# Shaping a nanobody against a DUF6794 protein

A phenylalanine on a loop marks this site on the target, a DUF6794 domain-containing protein from Prevotellaceae. Nearby helices supply both hydrophobic and charged side chains.

Target sequence, possibly one domain of the protein: MARCPKTAAEAFKRLDKRLSEGEKKAIRDAEDMVEFHFSLGLWIRNYWIHTGERENLESLLKDVGEPEFLIGDMASSAILDAYQKHLKE

Starting nanobody: QVQLVESGGGLVQAGGSLRLSCAASGFTSEIDSLWWYRQAPGKEREWVAAINIGEGETWYADSVKGRFTISRDNAKNTVYLQMNSLKPEDTAVYYCNVRVLIGLVLADRYWGQGTQVTVSA

Structure prediction before any mutation:
């Protein structure tokens, strides 16, 4: 299985399984995803974005409604914002 | 005892520079990151700059990119915020904030007392 998820559904499923209910609540309630930039954001960059699986990342970004060309910090921020929306649903 | 001591604030004319310091001591757990926030009168506190201690990544708010630089002196456990090309809208109390992670998301957070920066036109 590719390290970078190809879809929002797959990405969120992995995060939902990995994170505790308390962690999900913290993300859901946060005013700004910047708060997680060096925590969950860094994990996303290391395990999903900096993997060299560029086609999968582009697919994921498109699926969350963001520009496919985002990289690094901007890509992880986009994924975090999308995940927060997912948790609020 | 955990202590965070900010210093370096003051009054400066627009276009000038200041260097803020945050000296951290007394931590028994590994520090994850150090953040600078600011709060102007009548406004919500906002993030300005941050540095990750382990990997050394830095991150800046758009309003300060290219003007502010965060750095660390590992020998002294002190983090600096070099503020150049200051504008009146940078006037605020600046706070340092240290984070110690509990997991991927949750963290203990420690705040300094703040240091005033005033930029005159």

Numbering is sequential along each chain, rather than by an antibody scheme. Initially, the binder's CDR1 and CDR2 loops surround that phenylalanine, target Phe38, while CDR3 reaches target Leu19, Leu40 and Trp43. Every structure and binding effect described here is computed, not measured.

## Isoleucine 51 to methionine, leucine 104 to isoleucine

What do methionine at 51 and isoleucine at 104 bring? The variant ranks higher than the start and becomes the parent sequence, on which further substitutions build. In CDR2, position 51 still only grazes target Phe38. In CDR3, Ile104 keeps the packing against target Arg18, Leu19 and Trp43 and the backbone hydrogen bond with Leu40, but loses those to Glu23 and Ser39. These contacts do not explain the gain.

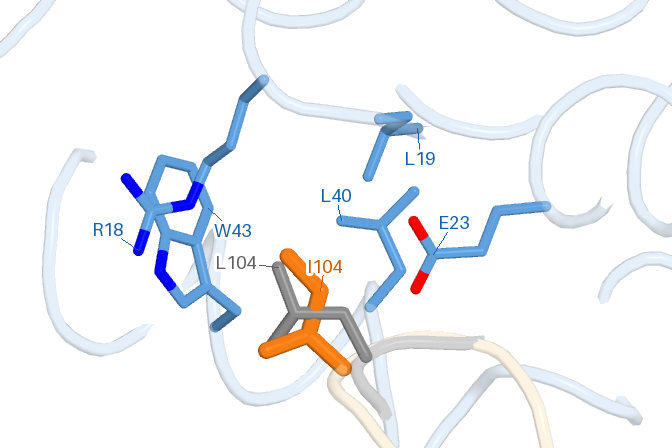
Leucine 104 to isoleucine, old side chain gray and new orange, with target Arg18, Leu19, Glu23, Leu40 and Trp43 in blue. Each close-up shows one of several predicted models, with close polar atoms joined by dashes; only those that persist from model to model count as bonds in the text.

## Isoleucine 104 to tryptophan

How does tryptophan fare at 104? It scores far below the parent sequence. It reaches the same hydrophobic patch, but the backbone bond with target Leu40 disappears, perhaps because the bulky ring shifts the loop.

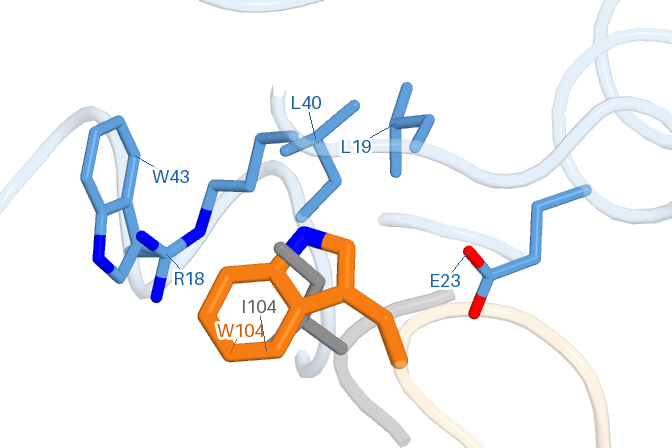
Isoleucine 104 to tryptophan, with target Leu19, Leu40 and Trp43.

## Asparagine 52 to tyrosine, valine 105 to asparagine

What about tyrosine at 52 with asparagine at 105? Binding is far less likely, by the model, which cannot place this variant reliably. Binder Asn52 lay against target Phe38, and Val105 among target Leu19, Ile27, Phe36 and Leu40. Crowding the former site or putting an amide in the latter could be responsible.

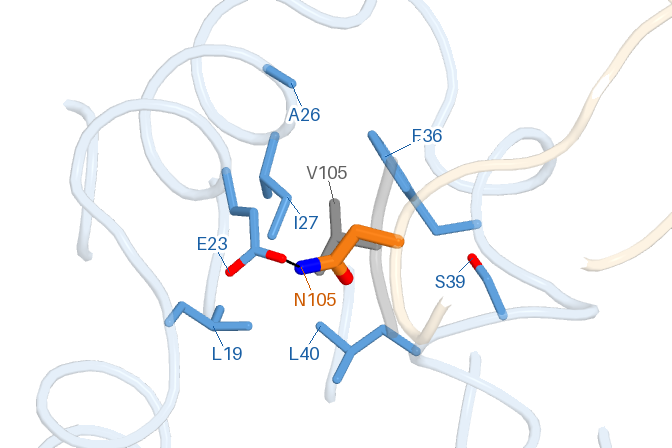
Valine 105 to asparagine, with target Leu19, Ile27, Phe36 and Leu40.

## Asparagine 52 to glutamine, isoleucine 104 to leucine

Where do glutamine at 52 and leucine at 104 leave the design? It ranks far lower. Gln52 still meets target Phe38, and Leu104 regains backbone bonds to target Glu23 and Ser39, so the contacts offer no clear cause.

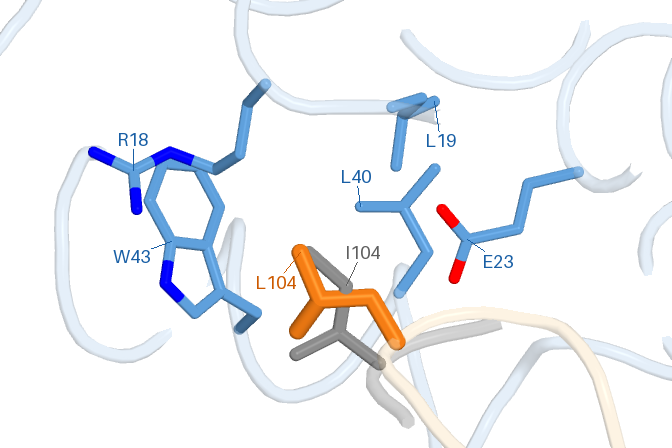
Isoleucine 104 to leucine, with target Glu23, Leu40 and Trp43.

## Methionine 51 to isoleucine, asparagine 52 to glutamine

And if glutamine at 52 comes with isoleucine at 51? The variant scores far below the parent sequence. Both positions keep their contact with target Phe38, though binder Leu101 leaves target Ser39. Glutamine, common to this variant and the previous one, is the likelier cause, but is not isolated.

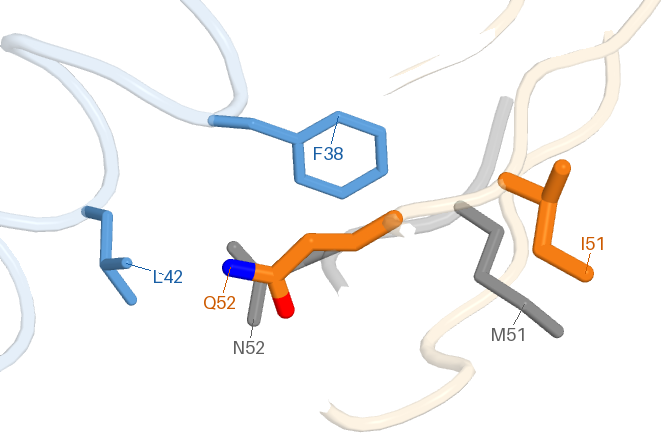
Methionine 51 to isoleucine and asparagine 52 to glutamine, with target Phe38 and Leu42.

## Valine 105 to phenylalanine, leucine 106 to proline

How does CDR3 take phenylalanine at 105 and proline at 106? The design is far less likely to bind, by the model, and no trustworthy complex emerges. Both original residues rested against target Glu23. Phenylalanine may overfill valine's pocket, or proline may distort the backbone.

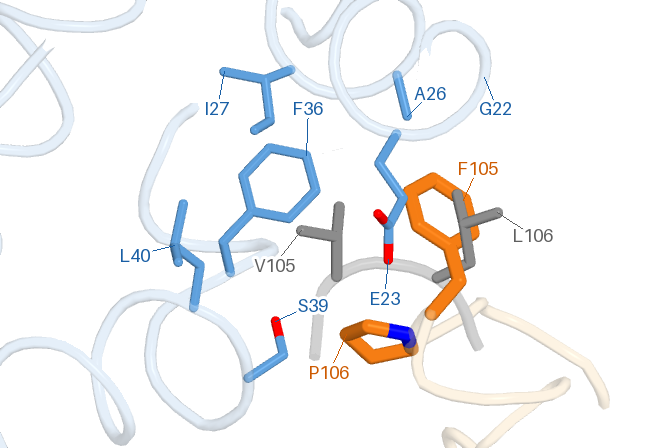
Valine 105 to phenylalanine and leucine 106 to proline, laid onto the earlier design's pose, with target Glu23, Ile27 and Phe36.

## Leucine 106 to glutamine

What does glutamine do at 106? It ranks far lower. Leucine pressed against target Glu23, whereas glutamine only brushes Gly22 and Glu23. Nonpolar packing apparently matters here, even against a charged residue.

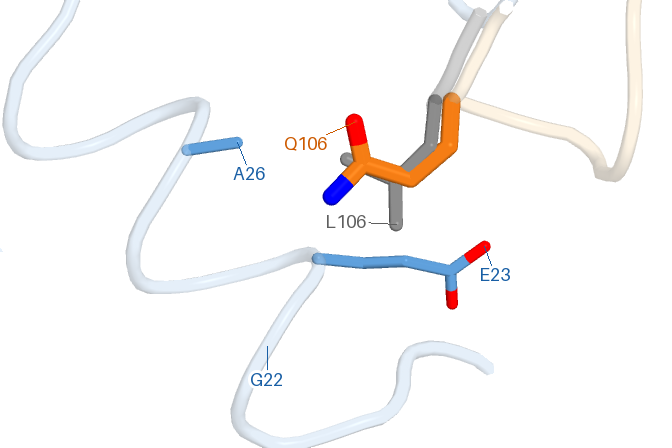
Leucine 106 to glutamine, with target Gly22, Glu23 and Ala26.

## Tryptophan 35 to lysine, arginine 99 to tyrosine

What follows from lysine at 35 and tyrosine at 99? The pair scores far below the parent sequence, with no dependable placement. In CDR1, Trp35 covered target Val34 and Phe38, while CDR3's Arg99 hydrogen-bonded to the backbone of target Glu35. Losing either interaction could account for the drop.

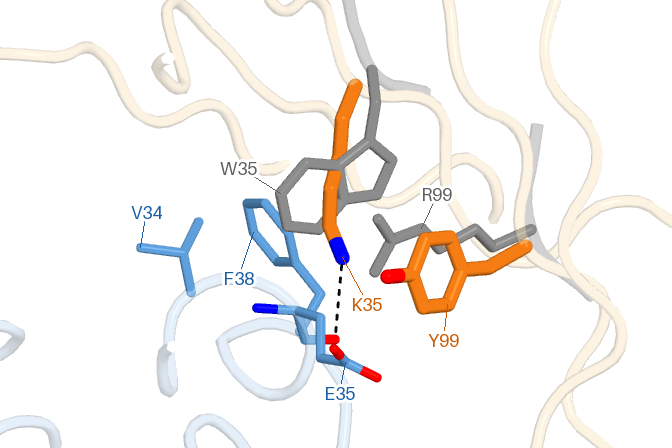
Tryptophan 35 to lysine and arginine 99 to tyrosine, with target Val34, Glu35 and Phe38.

## Glutamate 57 to leucine

How does leucine serve at 57, in CDR2? The variant ranks lower. Glutamate lay against target Phe38 and formed a salt bridge with Arg45, though close to the like-charged Asp73. Leucine merely skims Phe38, suggesting that the bridge and packing outweigh any repulsion.

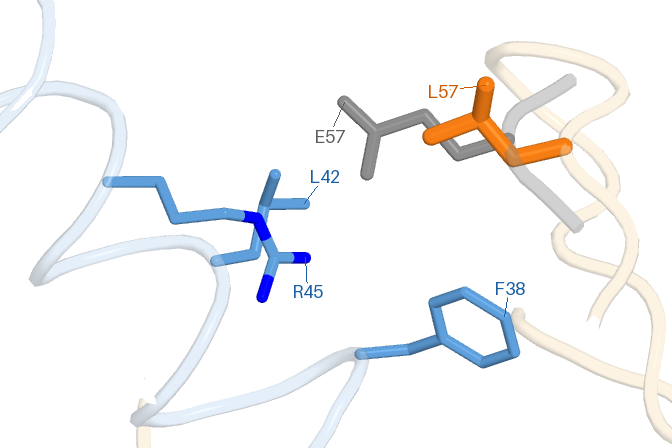
Glutamate 57 to leucine, with target Phe38, Leu42 and Arg45.

## Arginine 99 to histidine, isoleucine 104 to leucine

What happens with histidine at 99 and leucine at 104? The variant ranks about level with the parent sequence, which is retained. His99 rests against target Glu35 instead of hydrogen-bonding to its backbone, and Leu104 keeps the backbone bond with target Leu40.

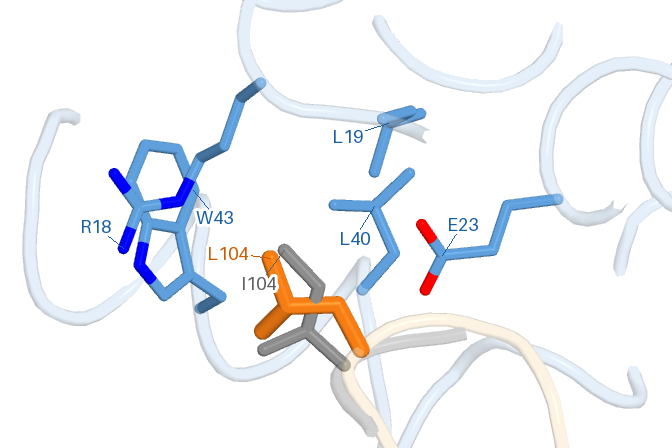
Isoleucine 104 to leucine, with target Leu19, Leu40 and Trp43.

## Asparagine 52 to leucine, glutamate 57 to isoleucine

What if CDR2 carries leucine at 52 and isoleucine at 57? By the model, binding is far less likely, and the pose is uncertain. Isoleucine cannot form the salt bridge to target Arg45, and this edge of Phe38 may prefer polar neighbours.

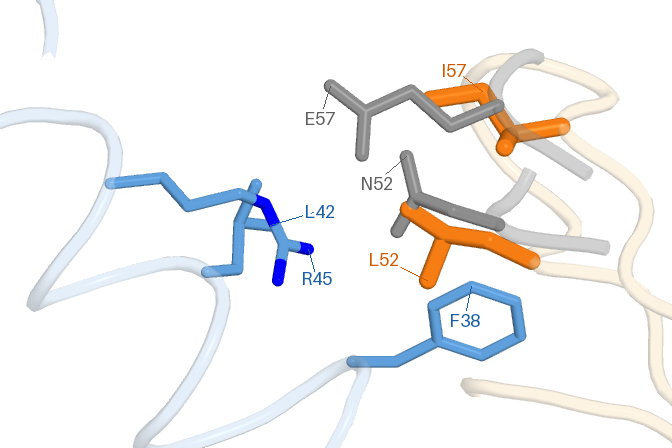
Asparagine 52 to leucine and glutamate 57 to isoleucine, with target Phe38, Leu42 and Arg45.

## Isoleucine 104 to leucine

How does leucine at 104 do alone? It scores below the parent sequence, despite similar packing and added backbone bonds to target Glu23 and Ser39. Isoleucine's branching near the backbone may suit the loop better. The result also hints that His99 offset leucine's cost earlier.

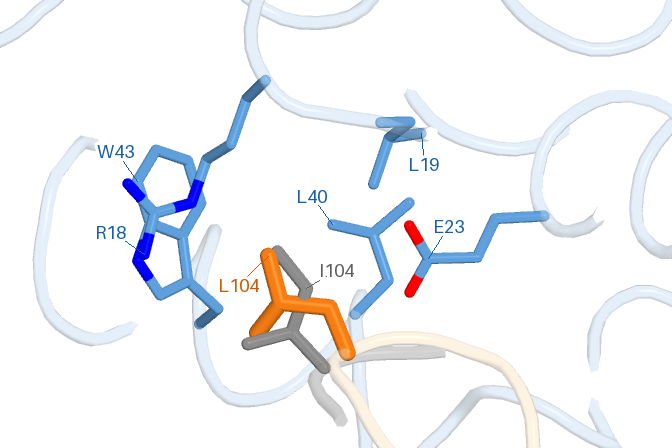
Isoleucine 104 to leucine, with target Arg18, Glu23 and Trp43.

## Asparagine 52 to glutamate

What does glutamate do at 52? The variant is more likely to bind, by the model, and becomes the parent sequence. Glu52 reaches target Leu42 as well as Phe38, and binder Val105 gains a backbone bond to target Ser39. Since variants with the similarly sized glutamine ranked far lower, charge may matter, although no new salt bridge appears.

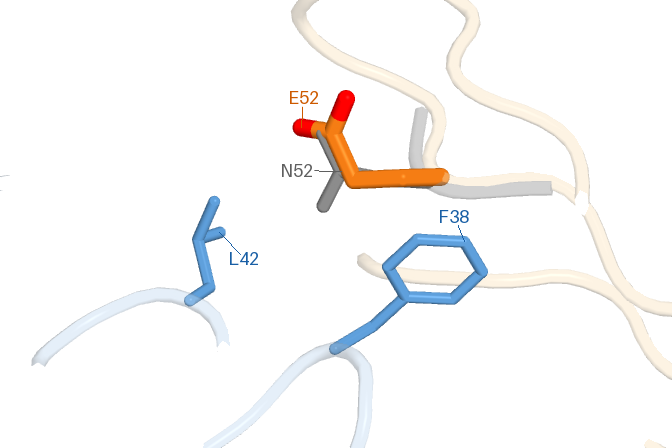
Asparagine 52 to glutamate, with target Phe38 and Leu42.

## Methionine 51 to isoleucine, tryptophan 59 to isoleucine

And isoleucine at both 51 and 59? This variant ranks higher, and both substitutions carry forward. In CDR2, Trp59 lay against target His37 and Asp73; Ile59 meets His37 and Phe38, while binder Glu57 gains a hydrogen bond to His37. Position 51 stays peripheral, but the two contributions cannot be separated.

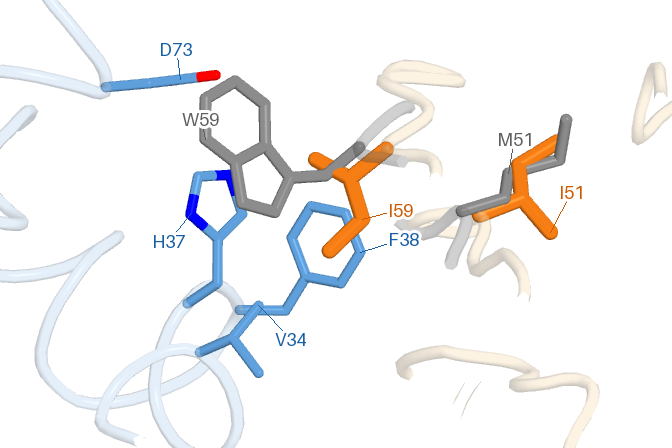
Methionine 51 to isoleucine and tryptophan 59 to isoleucine, with target His37, Phe38 and Asp73.

## Isoleucine 51 to leucine, arginine 109 to glycine

What comes of leucine at 51 with glycine at 109? The pair scores below the parent sequence. Position 51 still grazes target Phe38, while glycine removes a CDR3 salt bridge to target Glu35. That loss is a plausible cause, though it is not tested alone.

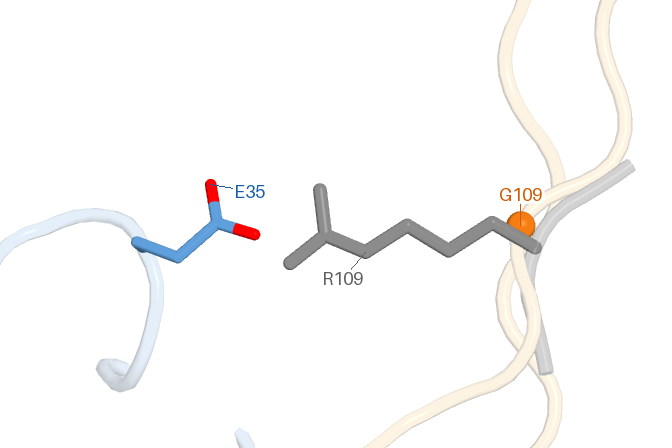
Arginine 109 to glycine, with target Glu35.

## Valine 105 to isoleucine

How does isoleucine fare at 105? It ranks far lower. It touches the same target residues as valine, but its backbone bond moves from target Ser39 to Glu23. In a snug pocket, one extra carbon may be enough to displace the loop.

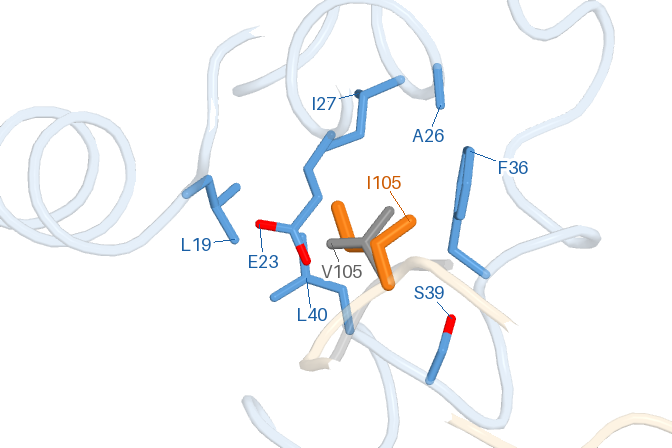
Valine 105 to isoleucine, with target Glu23, Ile27, Phe36 and Ser39.

## What this target wants

The best design combines asparagine 52 to glutamate, tryptophan 59 to isoleucine and leucine 104 to isoleucine. It ranks far higher than the start, with a confidently predicted interface.

Final sequence: QVQLVESGGGLVQAGGSLRLSCAASGFTSEIDSLWWYRQAPGKEREWVAAIEIGEGETIYADSVKGRFTISRDNAKNTVYLQMNSLKPEDTAVYYCNVRVLIGIVLADRYWGQGTQVTVSA

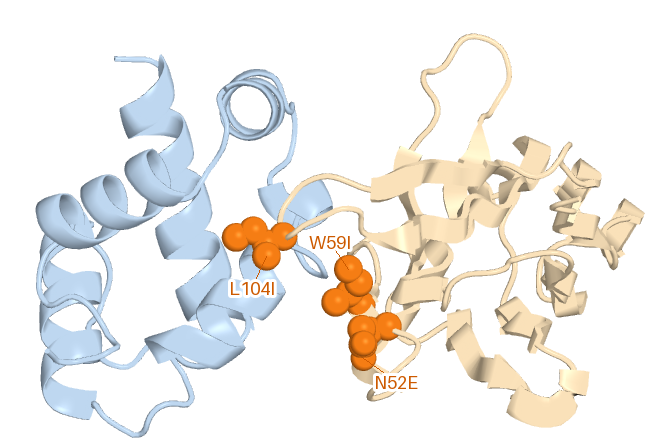
The final complex, target pale blue and binder pale orange, with side chains that differ from the start as orange spheres.

The predictions favor enclosing target Phe38 with binder Trp35, a compact hydrophobic residue at 59, and glutamates at 52 and 57, the latter paired with target Arg45. Along CDR3 they favor aliphatic side chains: Ile104, its backbone bonded to target Leu40; Val105 in the hydrophobic pocket; and Leu106 against target Glu23. Binder Arg99 and Arg109 complement target Glu35, though histidine appears tolerable at 99.

They disfavor extra bulk at 104 or 105, glutamine at 106, and variants that give up the salt bridge at 57 or 109. Even similar side chains are not interchangeable at 104 and 105, where exact shape seems to count as much as hydrophobicity.